User: What surface does this nanobody cover on (S)-2-hydroxy-acid oxidase from Sphingopyxis macrogoltabida?

Target: MKGRPPSWNPFAGLYPHTWTEVIEFGSKGRLGMPAAVRRRLTWFESATAQGLLATLEPNGRAKLDAWEDHGNEVVQLVRKAIDAASSGKSDMALAALDRYLHISVEDNGRLVAPSNMVSHLDPTGTGKARVVVRDDELWLWSEIKWEAERKDRLALLHRQ

Starting nanobody: QVQLQESGGGLVQAGGSLRLSCTASGRTDKIISTGWFRQAPGKDREFVAAIFWFDISLDNAGSVKGRFTISRDNAKNTVYLQMNSLKPEDTAVYYCAAGYVSFTINPDDYDYWGQGTQVTVSS

The predicted pose of the binder on its target:
Amino acid sequence: MKGRPPSWNPFAGLYPHTWTEVIEFGSKGRLGMPAAVRRRLTWFESATAQGLLATLEPNGRAKLDAWEDHGNEVVQLVRKAIDAASSGKSDMALAALDRYLHISVEDNGRLVAPSNMVSHLDPTGTGKARVVVRDDELWLWSEIKWEAERKDRLALLHRQ
Amino acid sequence: QVQLQESGGGLVQAGGSLRLSCTASGRTDKIISTGWFRQAPGKDREFVAAIFWFDISLDNAGSVKGRFTISRDNAKNTVYLQMNSLKPEDTAVYYCAAGYVSFTINPDDYDYWGQGTQVTVSS
Repeated sequence: MKGRPPSWNPFAGLYPHTWTEVIEFGSKGRLGMPAAVRRRLTWFESATAQGLLATLEPNGRAKLDAWEDHGNEVVQLVRKAIDAASSGKSDMALAALDRYLHISVEDNGRLVAPSNMVSHLDPTGTGKARVVVRDDELWLWSEIKWEAERKDRLALLHRQ
Repeated sequence: QVQLQESGGGLVQAGGSLRLSCTASGRTDKIISTGWFRQAPGKDREFVAAIFWFDISLDNAGSVKGRFTISRDNAKNTVYLQMNSLKPEDTAVYYCAAGYVSFTINPDDYDYWGQGTQVTVSS
């Protein structure tokens, strides 16, 4: 039993039940998911067997899921895209399915983000991303986009 | 650490066939992508084909016409590139590469590389 109150969350007024922290990209896109992040997800440790599905979303965000939850659907989408390209159109049609990525993850939470995921999350090359855990979901945000949204949230509070 | 060893290169006449092999050793349990790239003199490395977990594979559009097929034998930790109907333009050093991410043709996303095997297709 922890010695802290059950409602310990410094963002409770803005982001109830949200855990967030900055992480840094290592060489060649390497990331380590912090232990604090991994412990807050009921699914993370069991997901290391088949890896993670990364879904690239607008505004510099990516959602990370256990591959086993949606991987079969993604495999079907990727196969369809490959088949369409293979009909004599383009060898590089996988670019049309850049939204979905399969990422291996080690038991200690280390992973390698693909180059297009790094470009998506860190378009200005700061070397940083924002981890957000909420409602048993894992998100990565561009730190620049996270800070821009924070300013917008603060502006709303001042209007009231 | 993962080591990759290519084999099967050589000299072949146009219209001929070769099968390249790439055998992985070391800590291979988290490797989810294995692919082939090639580099002709004076050119950048070019994606040829890759195979990922769950039997997904990609190839360059040229292989769409049945010339190149990638396959895997998990029991041997070996990935094969079957190259048929070879053309002089296929002459290059062929490199095996392996990595931790799927659905990528970018060589920068592959962590481990073999030393390469020469394929020469004569007229």

Reply: It covers an exposed stretch of strand around target H102, the adjoining loops, and helical residues such as W67, V78 and I82. The structures and binding effects here all come from computation, not measurement. Numbering is sequential along each chain, with no antibody scheme.

User: The starting design is the current lead. Its CDR2 residue L58 rests against target I82 and L94. What's the likely effect of L58->K?

Reply: Likely a large loss in binding. The mutant has no reliable pose, though a charge plausibly suits those hydrophobic neighbours poorly.

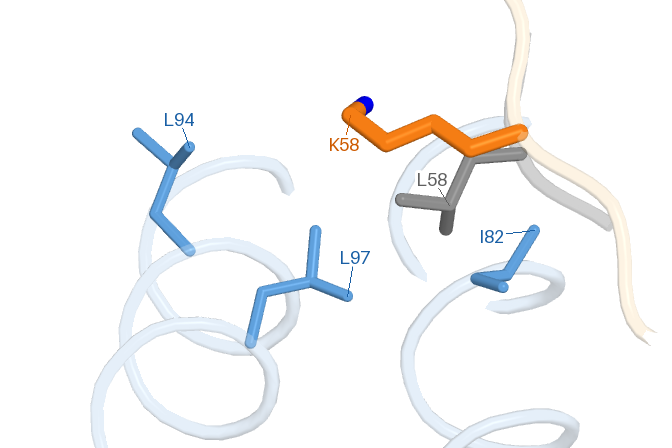
L58->K near target I82, L94 and L97, with the old side chain gray, the new one orange and target residues blue. These views use one predicted model apiece and draw its polar contacts as dashes; the text goes by what most predictions agree on, which may be fewer bonds.

User: In CDR3, S102 lies against target H102, and their backbones share a hydrogen bond. Should S102->H bind worse than the current lead?

Reply: Yes, it should bind far worse. No dependable pose emerges; perhaps histidine is too bulky where the backbones meet.

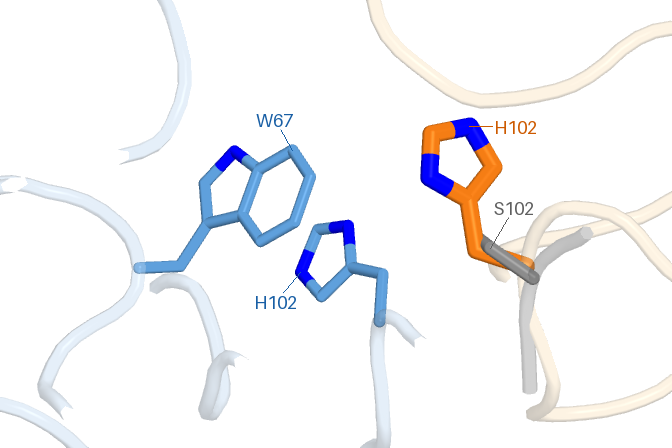
S102->H near target W67 and H102.

User: Binder T104 has no steady target contact. Is the binder improved by T104->V?

Reply: It appears so in the predictions, making this the current lead. V104 meets target P114, binder V101 reaches target L101, and binder S102 adds a hydrogen bond to target H102's backbone, although binder F54, S102 and F103 stop packing against that histidine. Replacing a hydroxyl with a methyl probably suits the nonpolar proline ring.

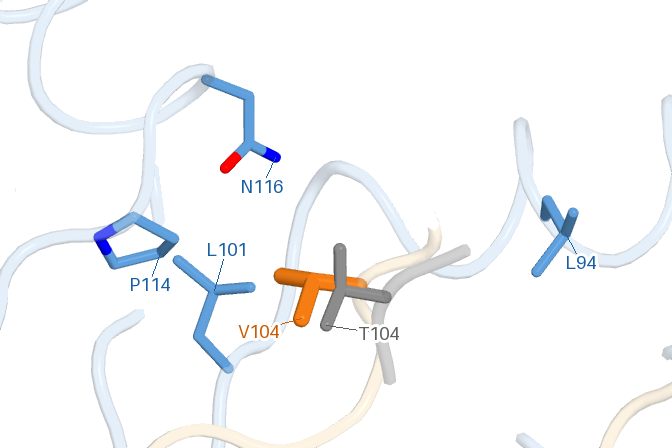
T104->V near target L101 and P114.

User: Binder L58 now touches target I82. Is the L58->E mutant a stronger binder than the current lead?

Reply: No, it is predicted to be much weaker. Glutamate only grazes target I82 and L97, and binder S102 loses its added hydrogen bond, although binder R27 gains a salt bridge to target D107. Both charges fare badly, suggesting that this patch wants a hydrophobic partner.

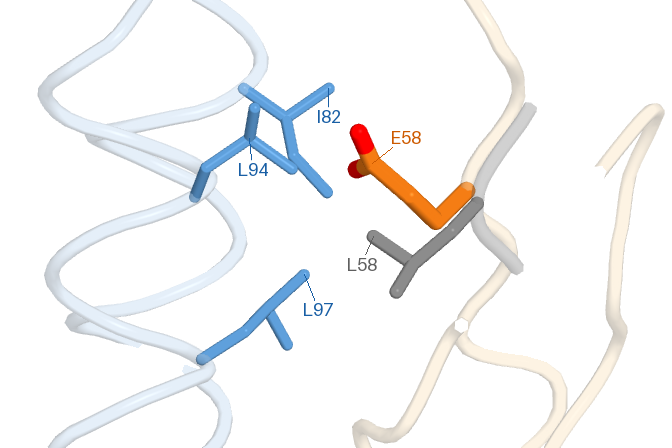
L58->E near target I82, L94 and L97.

User: In CDR1, I32 sits against target H102 and I103. Is it correct to say that I32->N outperforms the current lead?

Reply: Correct; it is predicted to bind better, and the change is kept. Asparagine hydrogen-bonds to target S104 and the backbone of target H102. Binder F54 and F103 regain contact with that histidine, while binder S102 loses its added bond. The amide may help here by satisfying polar groups along the strand.

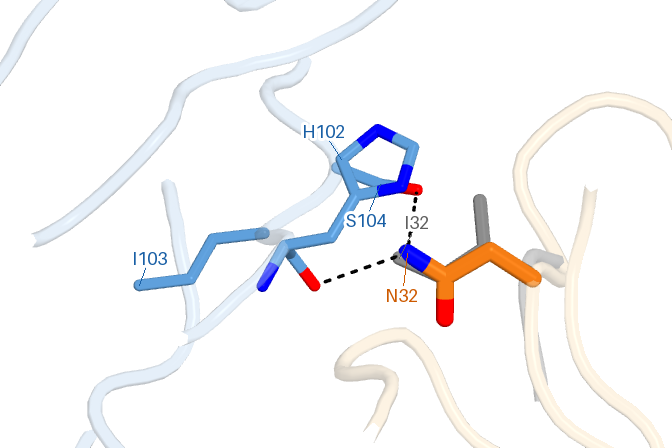
I32->N near target H102, I103 and S104.

User: CDR3's D109 touches target P114 and S115, hydrogen-bonding to the serine's backbone and side chain. What is D109->N likely to do?

Reply: It likely weakens binding sharply. There is no trustworthy pose to inspect, but the similar shapes hint that aspartate's charge or paired acceptor oxygens matter.

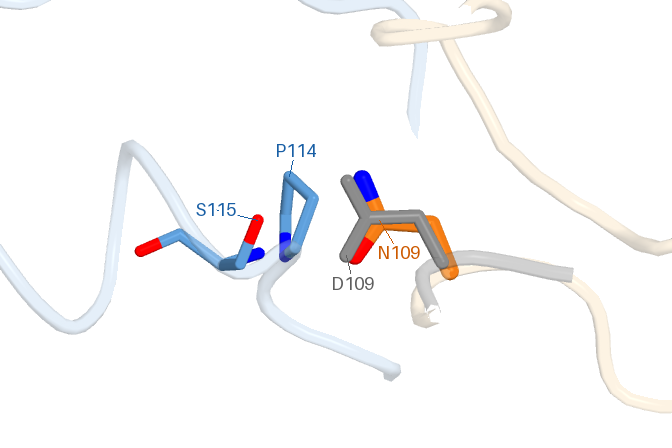
D109->N near target P114 and S115, with the mutant overlaid on the earlier pose.

User: CDR3's F103 nestles among target W67, V78, L101 and H102. Should we expect worse binding from F103->Y?

Reply: No, it should bind about as well as the current lead, which stays. Tyrosine touches the same residues, so the shared aromatic ring is probably what counts.

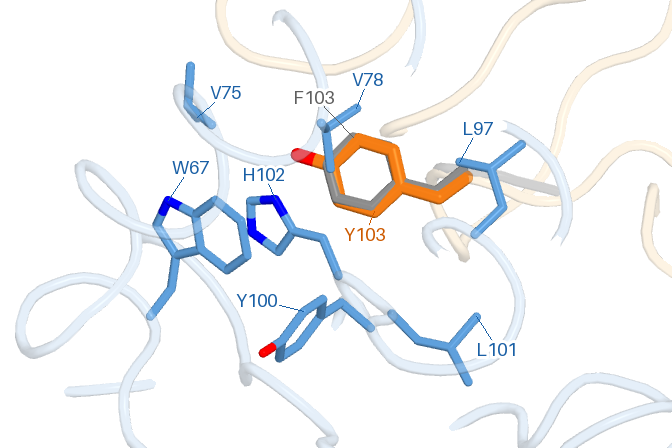
F103->Y among target W67, V78, L101 and H102.

User: Does replacing that same ring through F103->T improve the binder?

Reply: It appears not; predicted binding worsens greatly. The mutant cannot be placed with confidence, and threonine is presumably too short to fill the ring's space.

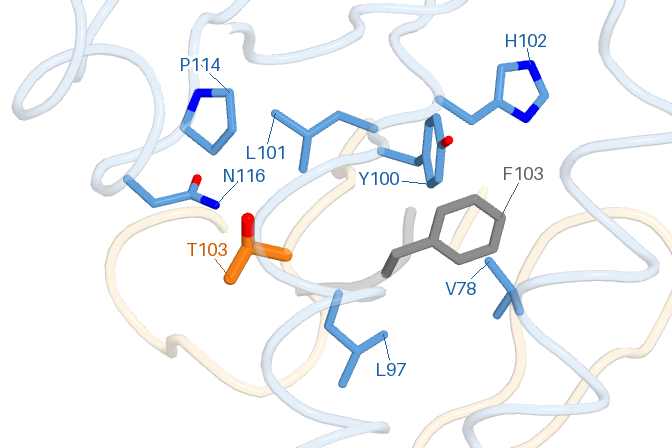
F103->T near target V78, L101 and H102, with the mutant overlaid on the earlier pose.

User: CDR2's W53 leans on target Q50 and H102. Does W53->S make a stronger binder?

Reply: Yes, stronger as modelled, and it becomes the current lead. Serine gives up target Q50 but still touches H102 and now hydrogen-bonds to it. Binder F54 trades target H102 for V75, and binder I56 reaches target V78. A small polar residue may let the loop settle against the helix.

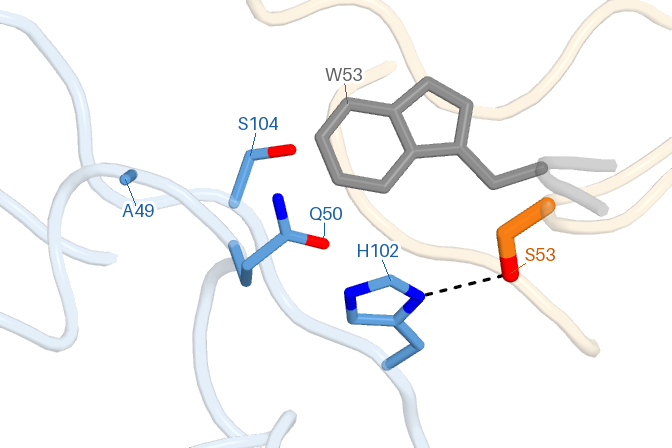
W53->S near target Q50 and H102.

User: Binder S102 retains its backbone pairing with target H102. Is it fair to say S102->T outperforms the current lead?

Reply: No, it is predicted to underperform badly. Threonine keeps the pairing and adds packing and a hydrogen bond there, while binder F103 reaches target L97. However, binder N32 and S53 lose their hold on target H102. As with histidine, extra bulk seems to disturb a crowded spot.

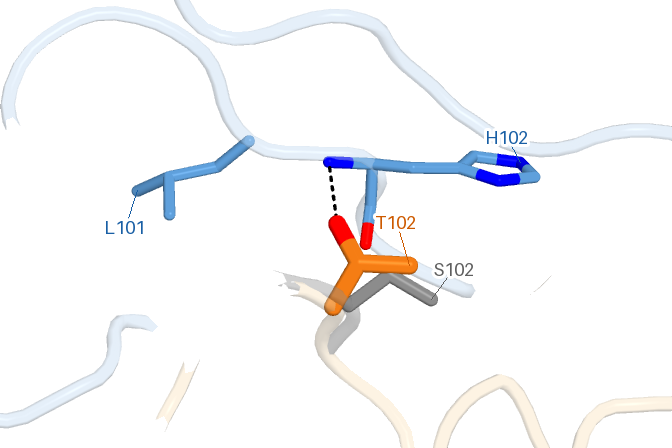
S102->T near target L101 and H102.

User: Back to binder D109, with its hydrogen bonds to target S115. What's the likely effect of D109->L?

Reply: Likely a steep loss in binding. Leucine touches target P114 and S115 without those bonds, and binder N32 and S53 each lose an interaction with target H102. New contacts from binder Y100 and S102 apparently cannot compensate, which again points to the carboxylate.

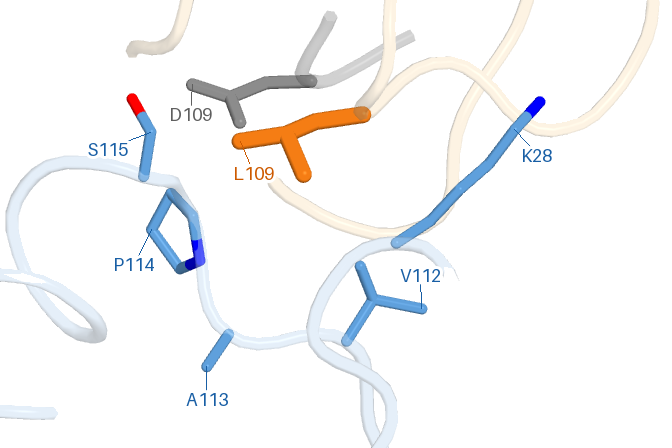
D109->L near target P114 and S115.

User: CDR2's F52 makes no lasting contact with the target. Should F52->W bind worse than the current lead?

Reply: No, it should bind better, so the change carries forward. Tryptophan contacts target L97, although binder I56 lets go of target V78. The larger ring probably spans a gap that phenylalanine leaves open.

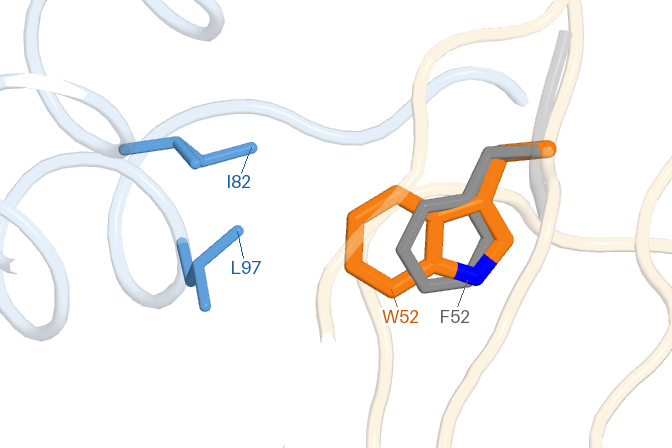
F52->W near target I82 and L97.

User: Nearby, binder I56 lies against target V75 and R79. Is I56->L an improvement?

Reply: It appears not; computed binding hardly changes, so isoleucine stays. Leucine additionally touches target V78 and I82, but binder F54's backbone loses its hydrogen bond to target R79. These effects may cancel.

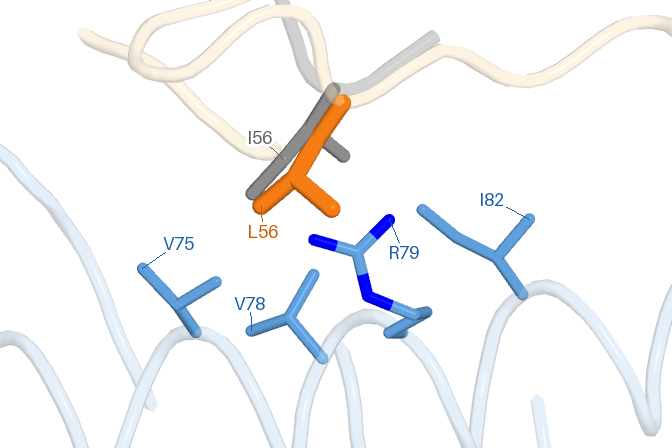
I56->L near target V75, V78, R79 and I82.

User: Binder F103 still sits among target W67, V78, L101 and H102. Is the F103->K mutant a stronger binder than the current lead?

Reply: No, it is expected to be far weaker. No convincing pose is found, but a flexible, charged side chain is probably a poor substitute for a ring in this largely hydrophobic pocket.

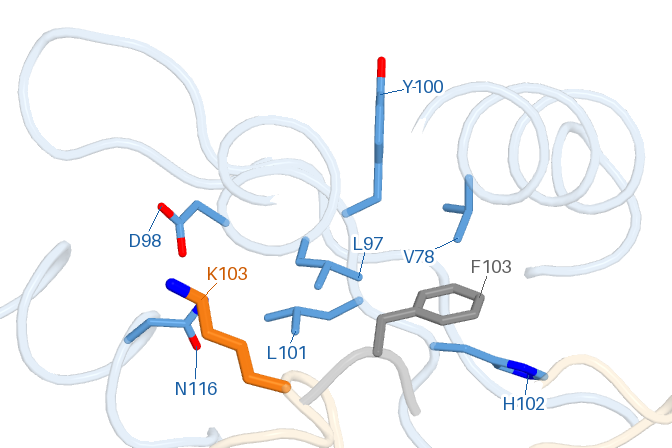
F103->K near target V78, L101 and H102, with the mutant overlaid on the earlier pose.

User: Binder N32 hydrogen-bonds to target H102 and S104. Is it correct to say that the reversal, N32->I, outperforms the current lead?

Reply: Incorrect; predicted performance is on par, and asparagine stays. Isoleucine rests on target H102 and I103 again, and binder I56 regains target V78. Asparagine's earlier advantage may depend on its surroundings, since binder positions 52 and 53 now differ, but the contacts don't settle this.

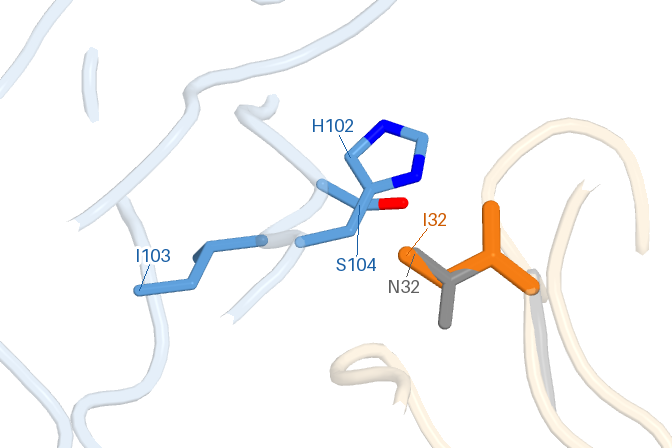
N32->I near target H102, I103 and S104.

User: Binder D109 continues to touch target P114 and hydrogen-bond to S115. What's the likely effect of D109->P?

Reply: Likely a loss in binding. Proline makes no consistent contact with the target, and binder F103 slips off target L101, although binder I56 picks up target V78. Like asparagine and leucine, proline lacks the carboxylate that target S115 seems to favor.

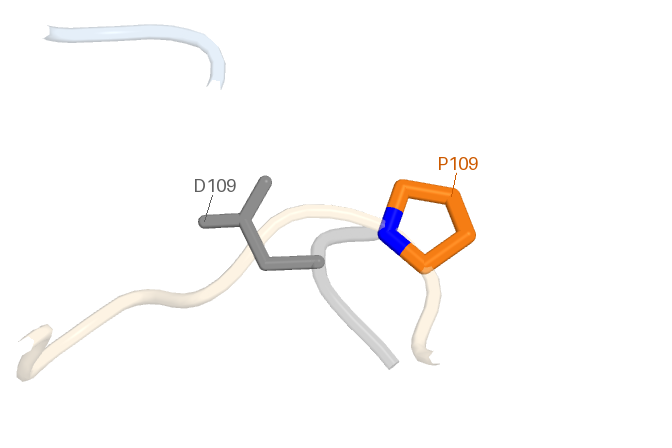
D109->P with the earlier binder overlaid on the new pose, and no target residue near enough to draw.

User: CDR3's N106 only brushes target S115. Should N106->K bind worse than the current lead?

Reply: No, it is predicted to bind about the same, so asparagine remains. Lysine likewise just skims target S115, while binder I56 gains target V78 and binder F103 loses target H102. This position is probably peripheral enough to tolerate a charge.

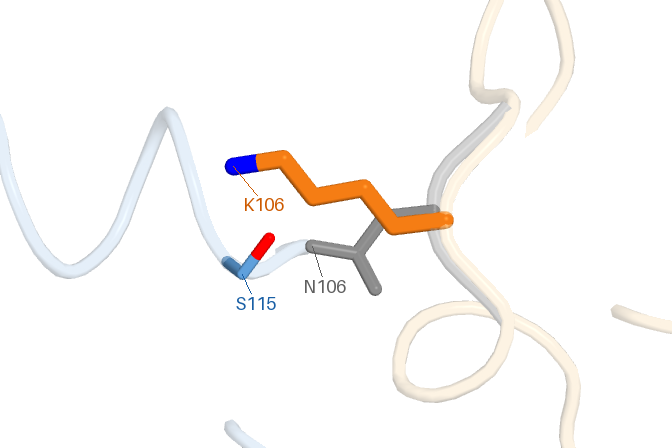
N106->K near target S115.

User: Which design comes out best overall?

Reply: The one carrying T104->V, I32->N, W53->S and F52->W, which is predicted to bind far better than the starting nanobody.

Final nanobody: QVQLQESGGGLVQAGGSLRLSCTASGRTDKINSTGWFRQAPGKDREFVAAIWSFDISLDNAGSVKGRFTISRDNAKNTVYLQMNSLKPEDTAVYYCAAGYVSFVINPDDYDYWGQGTQVTVSS

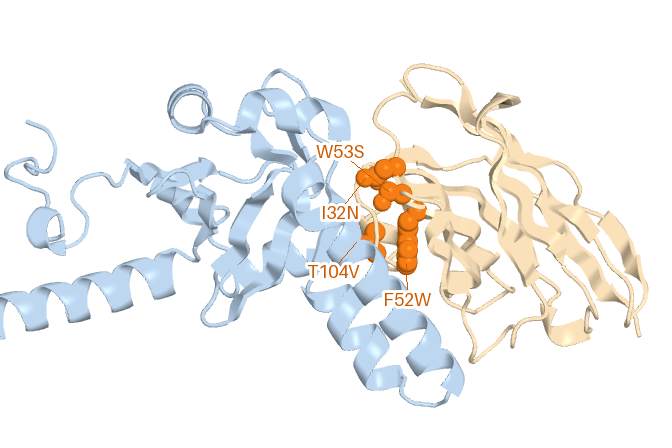
The whole final complex, with the target pale blue, the binder pale orange and the side chains that differ from the start as orange spheres.

User: What does this target want from a binder?

Reply: The predictions favor a CDR3 that pairs its backbone with target H102 and S104, through binder S102 and Y100. They favor a small serine at binder position 102, an aromatic ring at 103, and aspartate at 109 to hydrogen-bond with target S115. Binder K30, F54, V101 and D111 also make contacts, but no mutant tests them.

Around that core, hydrophobic side chains are favored at binder positions 52, 58 and 104, meeting target L97, I82 and P114 respectively, along with a small polar residue at binder position 53, beside target H102. There is some freedom at binder positions 56 and 106, and at 32 in the final design. The changes to avoid are a charge at binder position 58, extra bulk at 102, loss of the ring at 103 and loss of the carboxylate at 109.